A helical minibinder against a BlaI/MecI/CopY family regulator

The starting design was a 74-residue minibinder that laid its first two helices against a BlaI/MecI/CopY family transcriptional regulator from unclassified Candidatus Bathyarchaeota. However plausible they seem, the structures and binding effects described here were all computed, not measured.

Target sequence: MPFSLRVKFGSHEIEISGTREEVMKTIEELPDVVASVSKAFDAVDLKVKTSKPAASTVYPAISSSANCSEAVLKILETDWGKQQPRTLPELVNAMKANALHYPSTTLSGVLVWLVKKGRVKRWKTDKGYVYALTEKEA

Starting design: SSRAERFLEMHFEMYYEFLYESDLEDTEQTMNAIRDSIRQLKRLGNRRLRRKHINLFRAYRRRFRRLKEEEENQ

Backbone model:
């Protein structure tokens, strides 16, 4: 059964996903991961102009959509969707922010279809698939 | 009801188009999406479209079983 855990420390956040055993084993290593992440931020020592990381997730607003496939395409077309490839949980949350409450399984199936049609590209990461619009030349 | 039913008709056509082109993982994900649609069509009371989705689900399930068997024989 898939299992995920999100850990937030200070202004940083990591997500651990996988089987239950994989997640639990990674948690045993968590102090080292947290230390490495904290050290990286300390080493950067940028003049943080107090622009907080977007601690509250600001999801894009989209116009009314006729169906799940249209809605997810609109979300991916926004600046938020173009900023980085997005995971399924991120897309689910962006849909919810627009009062669209499709089951994650429905969204997953729609994304399979959109990838097959060439409208969306995906690739596998350690956090599962991430999705972005296929770039189209005019 | 017609707006929701039109969405589900479109989803049927989308999934039907790729029935025999999906790999094991995509076949499973599509089965789960079709199952969601079947539940929604029950709530909407659209028996004809629900039947179409059930038949498509069964076709996907047969493909999933075949692909799973092929994976186990490798």
């Amino acid at each position: 059964m898939p299992f995920s855990l999100r850990v937030k420390f200070g202004s940083h956040e990591i997500e651990i996903s996988g089987t239950r055993e994989e997640v639990m084993k990674t948690i045993e290593e968590l102090p080292d991961v947290v230390a490495s992440v904290s050290k990286a931020f300390d080493a950067v020592d940028l003049k943080v102009k107090t622009s907080k990381p977007a601690a509250s997730t600001v999801y894009p607003a989209i116009s009314s959509s006729a169906n799940c496939s249209e809605a997810v395409l609109k979300i991916l077309e926004t600046d938020w969707g173009k900023q980085q490839p997005r995971t399924l949980p991120e897309l689910v949350n962006a849909m919810k922010a627009n009062a669209l409450h499709y089951p994650s399984t429905t969204l997953s199936g729609v994304l399979v279809w959109l990838v097959k049609k060439g409208r969306v590209k995906r690739w596998k990461t350690d956090k599962g698939y991430v999705y972005a619009l296929t770039e189209k030349e005019a | 009801s017609s707006r929701a039913e039109r969405f589900l008709e479109m989803h049927f056509e989308m999934y039907y188009e790729f029935l025999y082109e999906s790999d094991l993982e995509d076949t499973e994900q599509t089965m789960n999406a079709i199952r969601d649609s079947i539940r929604q069509l029950k709530r909407l009371g659209n028996r004809r479209l629900r039947r179409k989705h059930i038949n498509l689900f069964r076709a996907y399930r047969r493909r999933f079983r075949r692909l799973k068997e092929e994976e186990e024989n490798q």

On binder helix 1, Phe7 rested against target Asn67, Met14 against target Trp113 and Tyr15 against target Gly109, while Phe18 lay across target Trp113, Lys116 and Lys117. Binder helix 2 was more polar. Its Glu25 hydrogen-bonded to target Tyr129, Asp26 formed a salt bridge with target Arg122, and Gln29 hydrogen-bonded to target Ser108. Farther along, binder Asn32 touched target Thr105, and binder Asp36 hydrogen-bonded to target Thr105 and Thr106. Each design below was made from, and compared with, the best one up to that point, called the reference.

1. Q29I ranked far better than the starting design. The glutamine had hydrogen-bonded to target Ser108 and leaned on target Val112. Isoleucine gave up the bond but packed against both residues, and binder Met10 gained contact with target Asn67. This patch probably rewarded an aliphatic side chain more than an amide, which must shed water to be buried. The design became the reference.

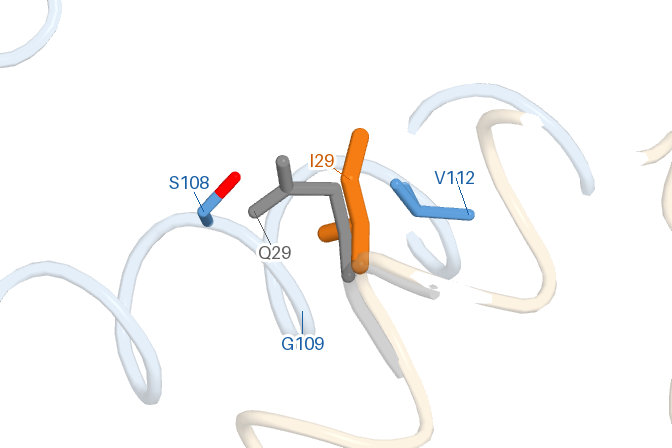
Q29I is shown with the old side chain in gray, the new one in orange, and target Ser108, Gly109 and Val112 in blue. These views use one predicted model apiece and draw its polar contacts as dashes; a bond that most other predictions lack is treated as absent in the text.

2. Y15R with D26T scored far below the reference. Binder Tyr15 had covered target Gly109, and binder Asp26 had sat against target Val112 while pairing with target Lys116 and Arg122. The edited binder could not be placed reliably, so its contacts were unknown. Removing an acid and adding a base plausibly suited this positively charged surface poorly, but the two effects could not be separated.

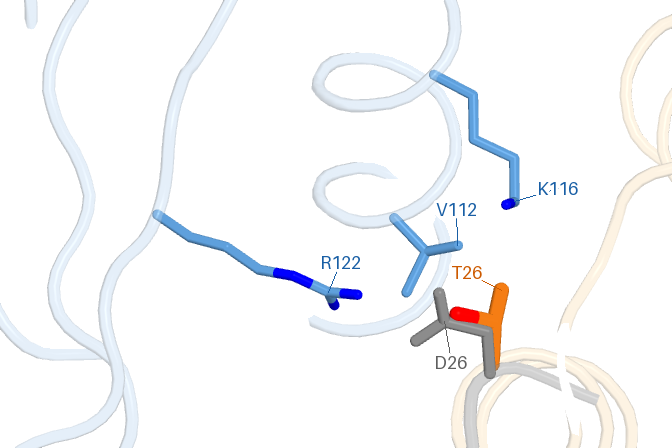
D26T is shown near target Val112, Lys116 and Arg122, with the variant superimposed on the earlier design's pose.

3. E25K ranked worse. In the reference, the glutamate formed a salt bridge with target Lys124 and both hydrogen-bonded to and lay against target Tyr129. Lysine merely grazed that tyrosine. Reversing the charge beside a target lysine probably turned an attraction into a repulsion.

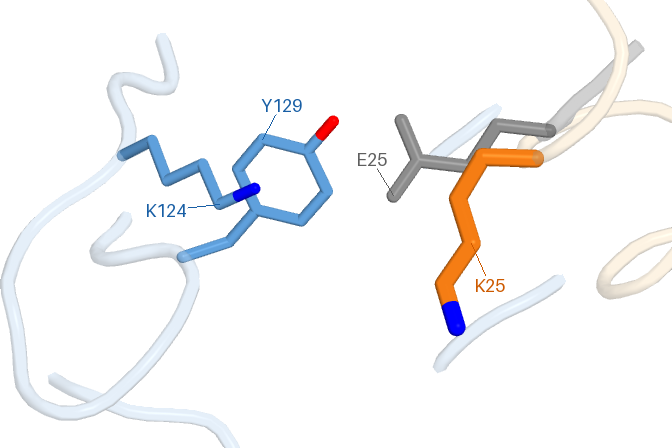
E25K is shown beside target Lys124 and Tyr129.

4. A33H scored far below the reference. The alanine had only brushed target Thr105, Thr106 and Gly109, whereas histidine pressed against the latter two. Binder Tyr15 traded its packing on target Gly109 for a hydrogen bond to that residue's backbone, binder Met10 left target Asn67, and binder Asp36 left target Pro103. The ring seemed too bulky for a place where the helices ran close together.

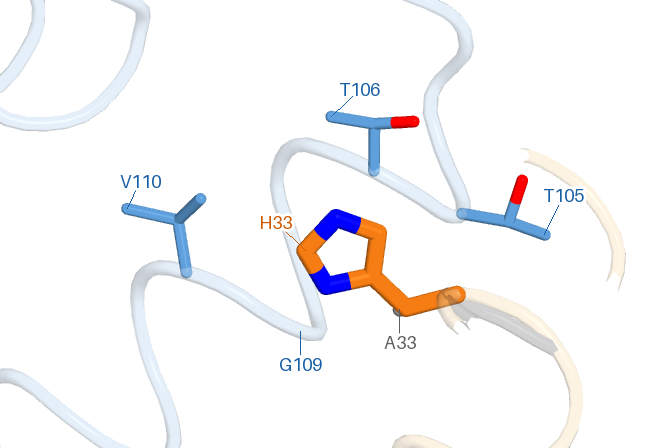
A33H is shown with target Thr105, Thr106, Gly109 and Val110, the old binder superimposed on the new pose.

5. D26S ranked far worse. No dependable binding arrangement emerged for this design. Serine is short and neutral, and could not have reproduced the aspartate's salt bridges with target Lys116 and Arg122. Because the edit stood alone, it showed that replacing binder Asp26 was enough to undermine the predicted complex.

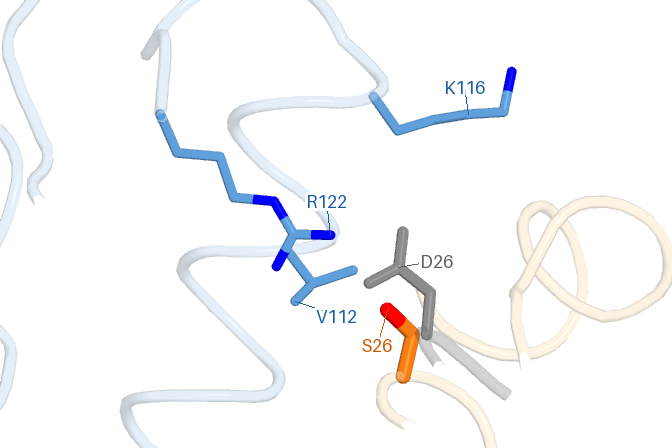
D26S is shown with target Val112, Lys116 and Arg122.

6. D26E scored far below the reference. Glutamate kept the contact with target Val112 and the salt bridge with target Lys116, but lost the bridge to target Arg122. Neighboring binder Glu25 also parted from target Lys124. Charge alone was apparently insufficient: one extra methylene seemed to put the carboxylate out of register with its partners.

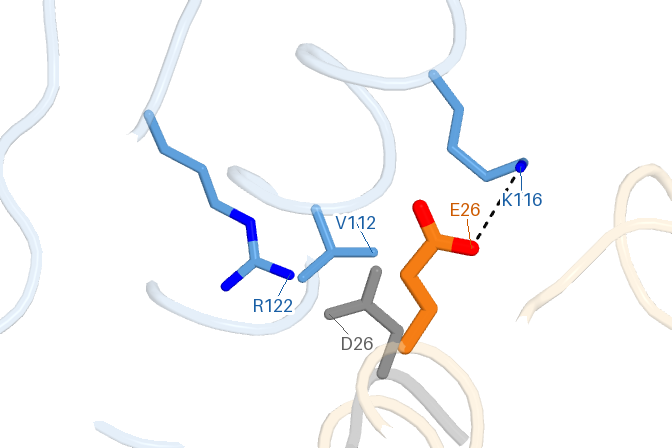
D26E is shown among target Val112, Lys116 and Arg122.

7. E21D with I29L ranked about level with the reference and was not kept. Binder Glu21 had hardly reached target Lys116, whereas Asp21 hydrogen-bonded to it through its own backbone. Leucine retained the isoleucine's packing on target Val112 but not on target Ser108. Binder Arg3, Met14 and Tyr15 gained contacts with target Ala66, Lys117 and Trp113, respectively, while binder Met10 left target Asn67. Gains and losses may have cancelled.

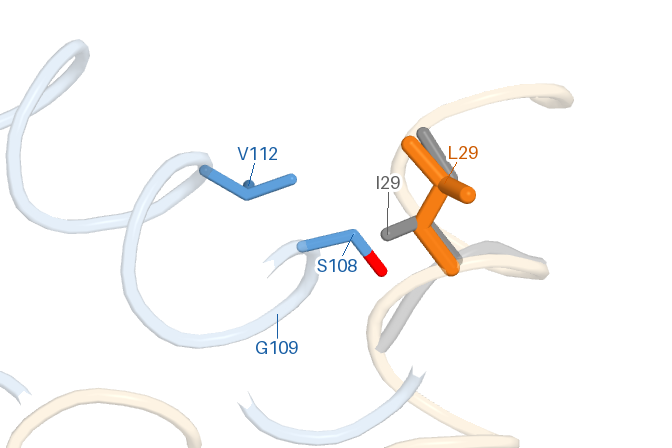
I29L is shown against target Ser108, Gly109 and Val112.

8. N32M left the ranking essentially unchanged. Methionine lay against target Thr105 just as asparagine had, and the longer, more hydrophobic side chain found no further partner. This contact appeared to depend little on polarity, and the reference kept its asparagine.

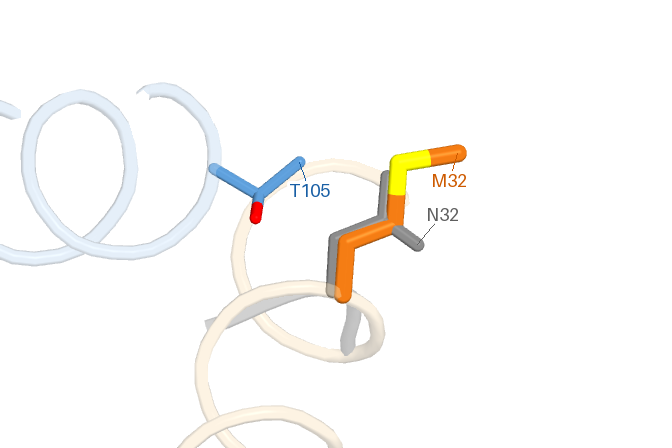
N32M is shown beside target Thr105, with the old binder overlaid on the new pose.

9. E17L with D36S ranked far worse. Binder Glu17 had formed a salt bridge with target Lys117, and binder Asp36 had touched target Pro103 while hydrogen-bonding to target Thr105 and Thr106, including the latter's backbone. With both acids gone, the position of the binder became uncertain. Either edit, or the two together, could have been responsible.

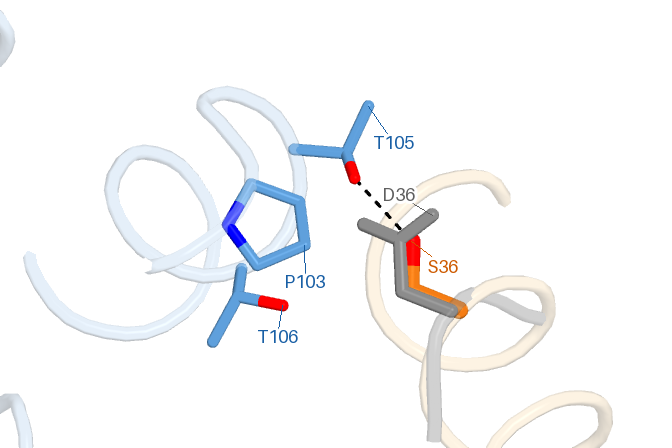
D36S is shown with target Pro103, Thr105 and Thr106.

10. F18V with E69R scored above the reference. Valine kept the phenylalanine's contacts with target Trp113 and Lys116 but released target Lys117, against which binder Glu17 now packed. Position 69, on binder helix 3, had no persistent target contact as either glutamate or arginine. The smaller residue at 18 may have made room for its neighbor, although neither edit was tested alone. Both were carried forward in the new reference.

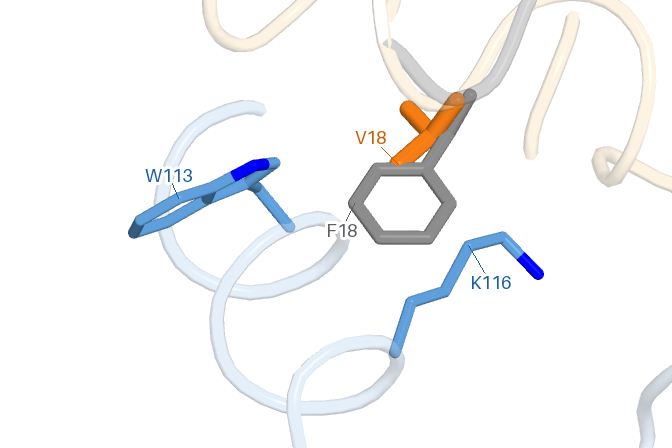
F18V is shown against target Trp113 and Lys116, with the old binder overlaid on the new pose.

11. D23F with R63L scored far below the reference. Neither binder Asp23, in a loop, nor binder Arg63, on helix 3, had held a lasting target contact. The new phenylalanine skimmed target Lys116, and the leucine stayed clear. The backbone of binder Met14 gained a hydrogen bond to target Trp113, but binder Glu25 lost its bridge to target Lys124, and binder Asp36 lost its hold on target Pro103 and the Thr106 backbone. Altering the loop might have shifted helix 2, though the pairing left the cause open.

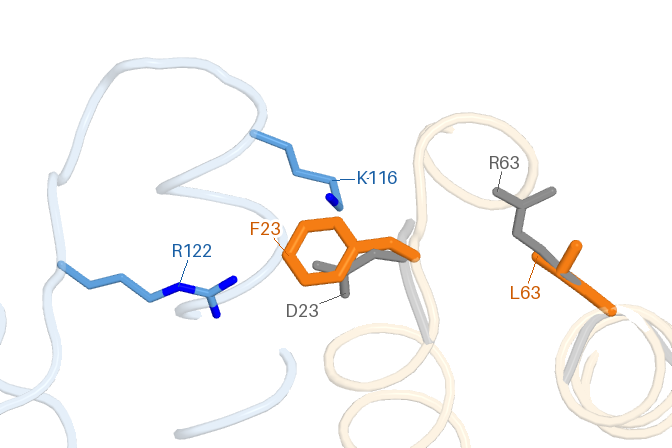
The D23F and R63L design is shown with target Lys116 and Arg122, the old binder superimposed on the new pose.

12. F7M with M14I ranked worse. In the reference, binder Phe7 touched target Asn67 and Tyr102, and binder Met14 touched target Val110 and Trp113. Met7 kept only the tyrosine and Ile14 only the tryptophan. Binder Glu17 also stopped packing on target Lys117, and binder Asp36 lost its hydrogen bonds to target Thr106. Thinner packing along helix 1 was a likely cause, but could not be assigned to one edit.

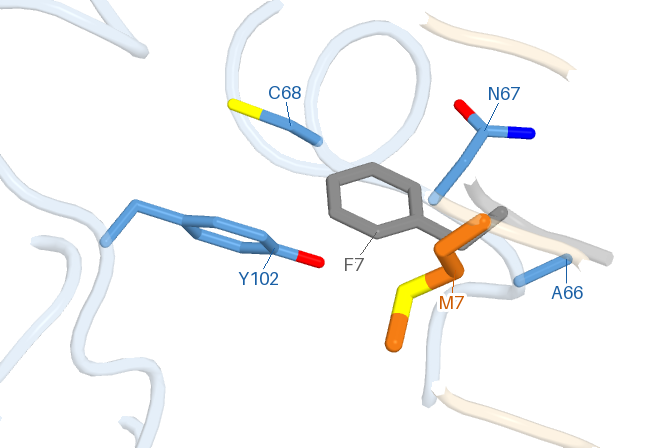
F7M is shown near target Ala66, Asn67, Cys68 and Tyr102.

13. F7W scored about the same as the reference and was set aside. Tryptophan stayed against target Tyr102 but lacked the phenylalanine's contact with target Asn67. The site seemed to accommodate a larger ring without gaining anything from it.

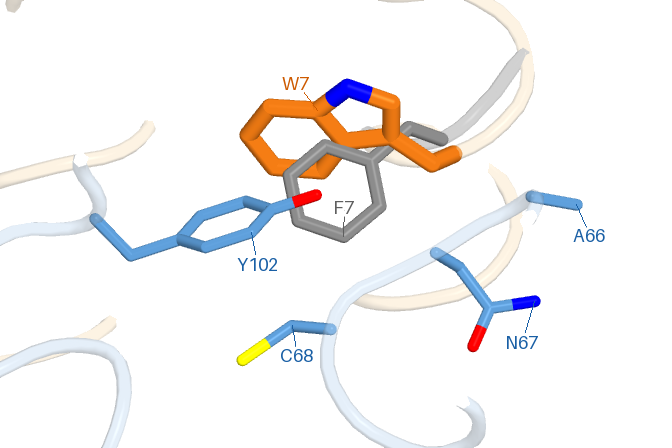
F7W is shown with target Ala66, Asn67, Cys68 and Tyr102.

14. L19F made no appreciable difference to the ranking. Although the position lay on binder helix 1, next to an interface residue, neither leucine nor phenylalanine engaged the target consistently. The added hydrophobic surface presumably had no partner there, and the edit was not retained.

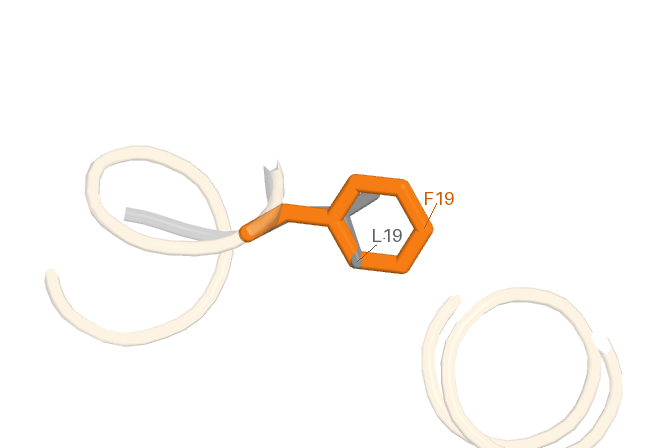
L19F is shown with no target residue near enough to be drawn.

15. I29H with E70I ranked far worse. The isoleucine at 29 had packed against target Ser108 and Val112, whereas histidine made only glancing contact with these and with target Thr105 and Gly109. Binder position 70, on helix 3, had no stable target contact before or after. A flat, polar ring was probably a poor substitute for aliphatic packing, although an indirect effect of E70I could not be excluded.

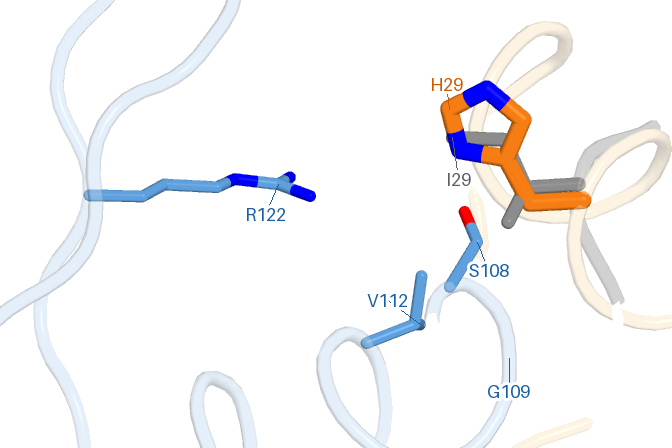
I29H is shown among target Ser108, Gly109, Val112 and Arg122.

16. D36E with R63L scored on a par with the reference and was not adopted. Glutamate remained against target Pro103 but lost the aspartate's hydrogen bonds to target Thr105 and Thr106, while binder position 63 stayed out of the interface. Binder His11 gained contact with target Val110, and binder Asn32 left target Thr105. Those hydrogen bonds thus seemed dispensable, at least with an acid still present. The tolerance of R63L here also pointed toward D23F as the likelier liability in design 11.

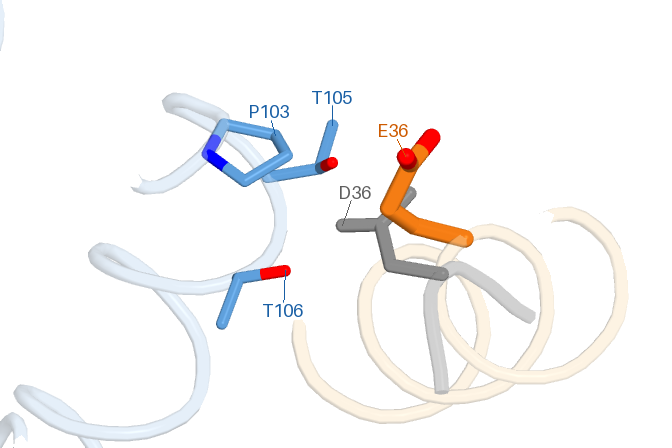
D36E is shown beside target Pro103, Thr105 and Thr106.

17. E25H with D26Y scored far below the reference. The two binder acids had engaged target Lys116, Arg122, Lys124 and Tyr129, and without them no trustworthy placement was found. Bulky rings with no negative charge were unlikely to satisfy this basic cluster, in keeping with the earlier single edits at both positions.

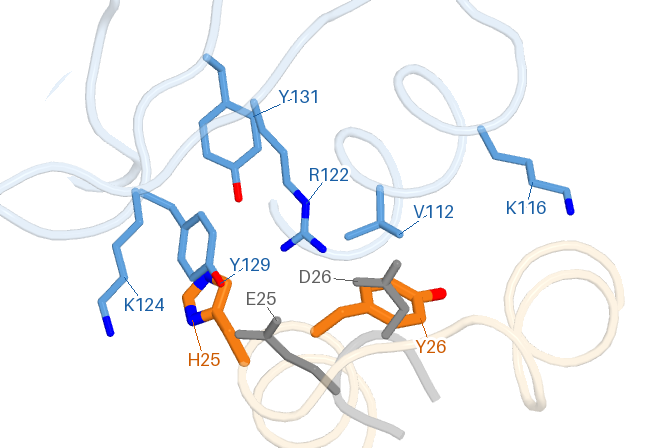
D26Y and E25H are shown with target Val112, Lys116, Arg122, Lys124, Tyr129 and Tyr131.

18. F7E ranked better. Glutamate preserved the phenylalanine's packing against target Asn67 and Tyr102, and added hydrogen bonds to that tyrosine and to the backbone of target Cys68. These target loops apparently offered hydrogen-bond donors that a carboxylate could use and that phenylalanine, methionine and tryptophan had not. The design became the reference.

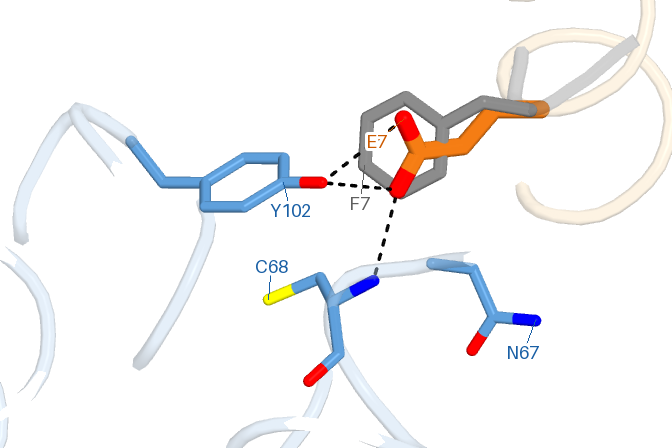
F7E is shown against target Asn67, Cys68 and Tyr102.

19. A33T scored below the reference. Where alanine had made only light contact, threonine packed against target Thr105 and Gly109 and hydrogen-bonded to the former's backbone. Binder Tyr15 gained packing on target Gly109, and the backbone of binder Met14 bonded to target Trp113. However, binder Asn32 left target Thr105, and binder Asp36 lost target Pro103 and the Thr106 backbone. As with histidine, a larger residue here seemed to win contacts at its neighbors' expense.

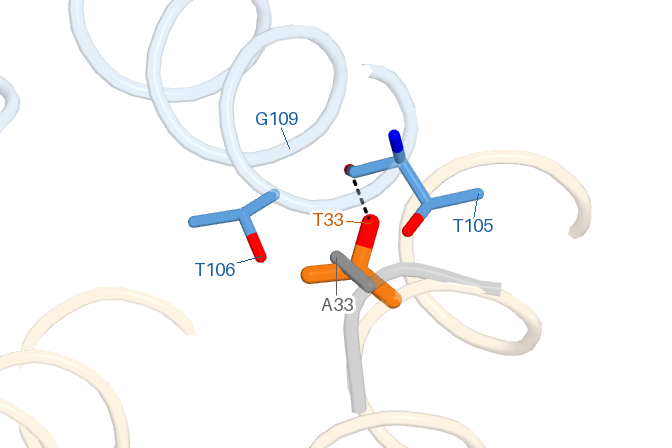
A33T is shown with target Thr105, Thr106 and Gly109.

The best design overall was design 18, which carried F7E, F18V, Q29I and E69R. It ranked far better than the starting design, and its interface was predicted with confidence.

Final design: SSRAERELEMHFEMYYEVLYESDLEDTEITMNAIRDSIRQLKRLGNRRLRRKHINLFRAYRRRFRRLKREEENQ

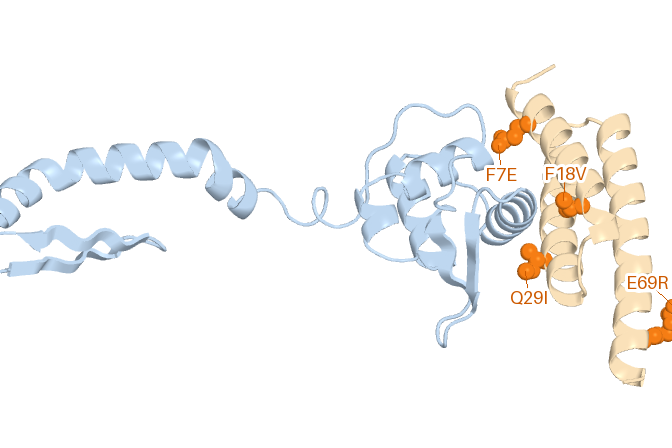
The whole final complex is shown with the target in pale blue, the binder in pale orange, and the side chains that differ from the start as orange spheres.

The predictions favored a binder that surrounded compact hydrophobic packing with well-placed acids. On binder helix 2, position 26 was especially demanding: only aspartate paired with both target Lys116 and Arg122, and even glutamate was a poor substitute. Glutamate was favored at 25, facing target Lys124 and Tyr129. Position 29 preferred an aliphatic residue against target Val112, either isoleucine or apparently leucine, and position 33 did best as a small alanine. Either acid appeared acceptable at 36, near target Pro103, while 32 accepted asparagine or methionine.

On binder helix 1, the predictions favored glutamate at 7, where it could hydrogen-bond to target Cys68 and Tyr102. Binder Met14 and Val18 covered target Trp113, and binder Glu17 paired with target Lys117, although the evidence for these came only from paired edits. Added bulk at binder positions 7 and 19 brought no predicted benefit. The changes to avoid in the binder were replacing Asp26, placing a positive charge at 25, enlarging Ala33, putting a polar side chain at 29 and, less certainly, exchanging the loop's Asp23 for an aromatic residue.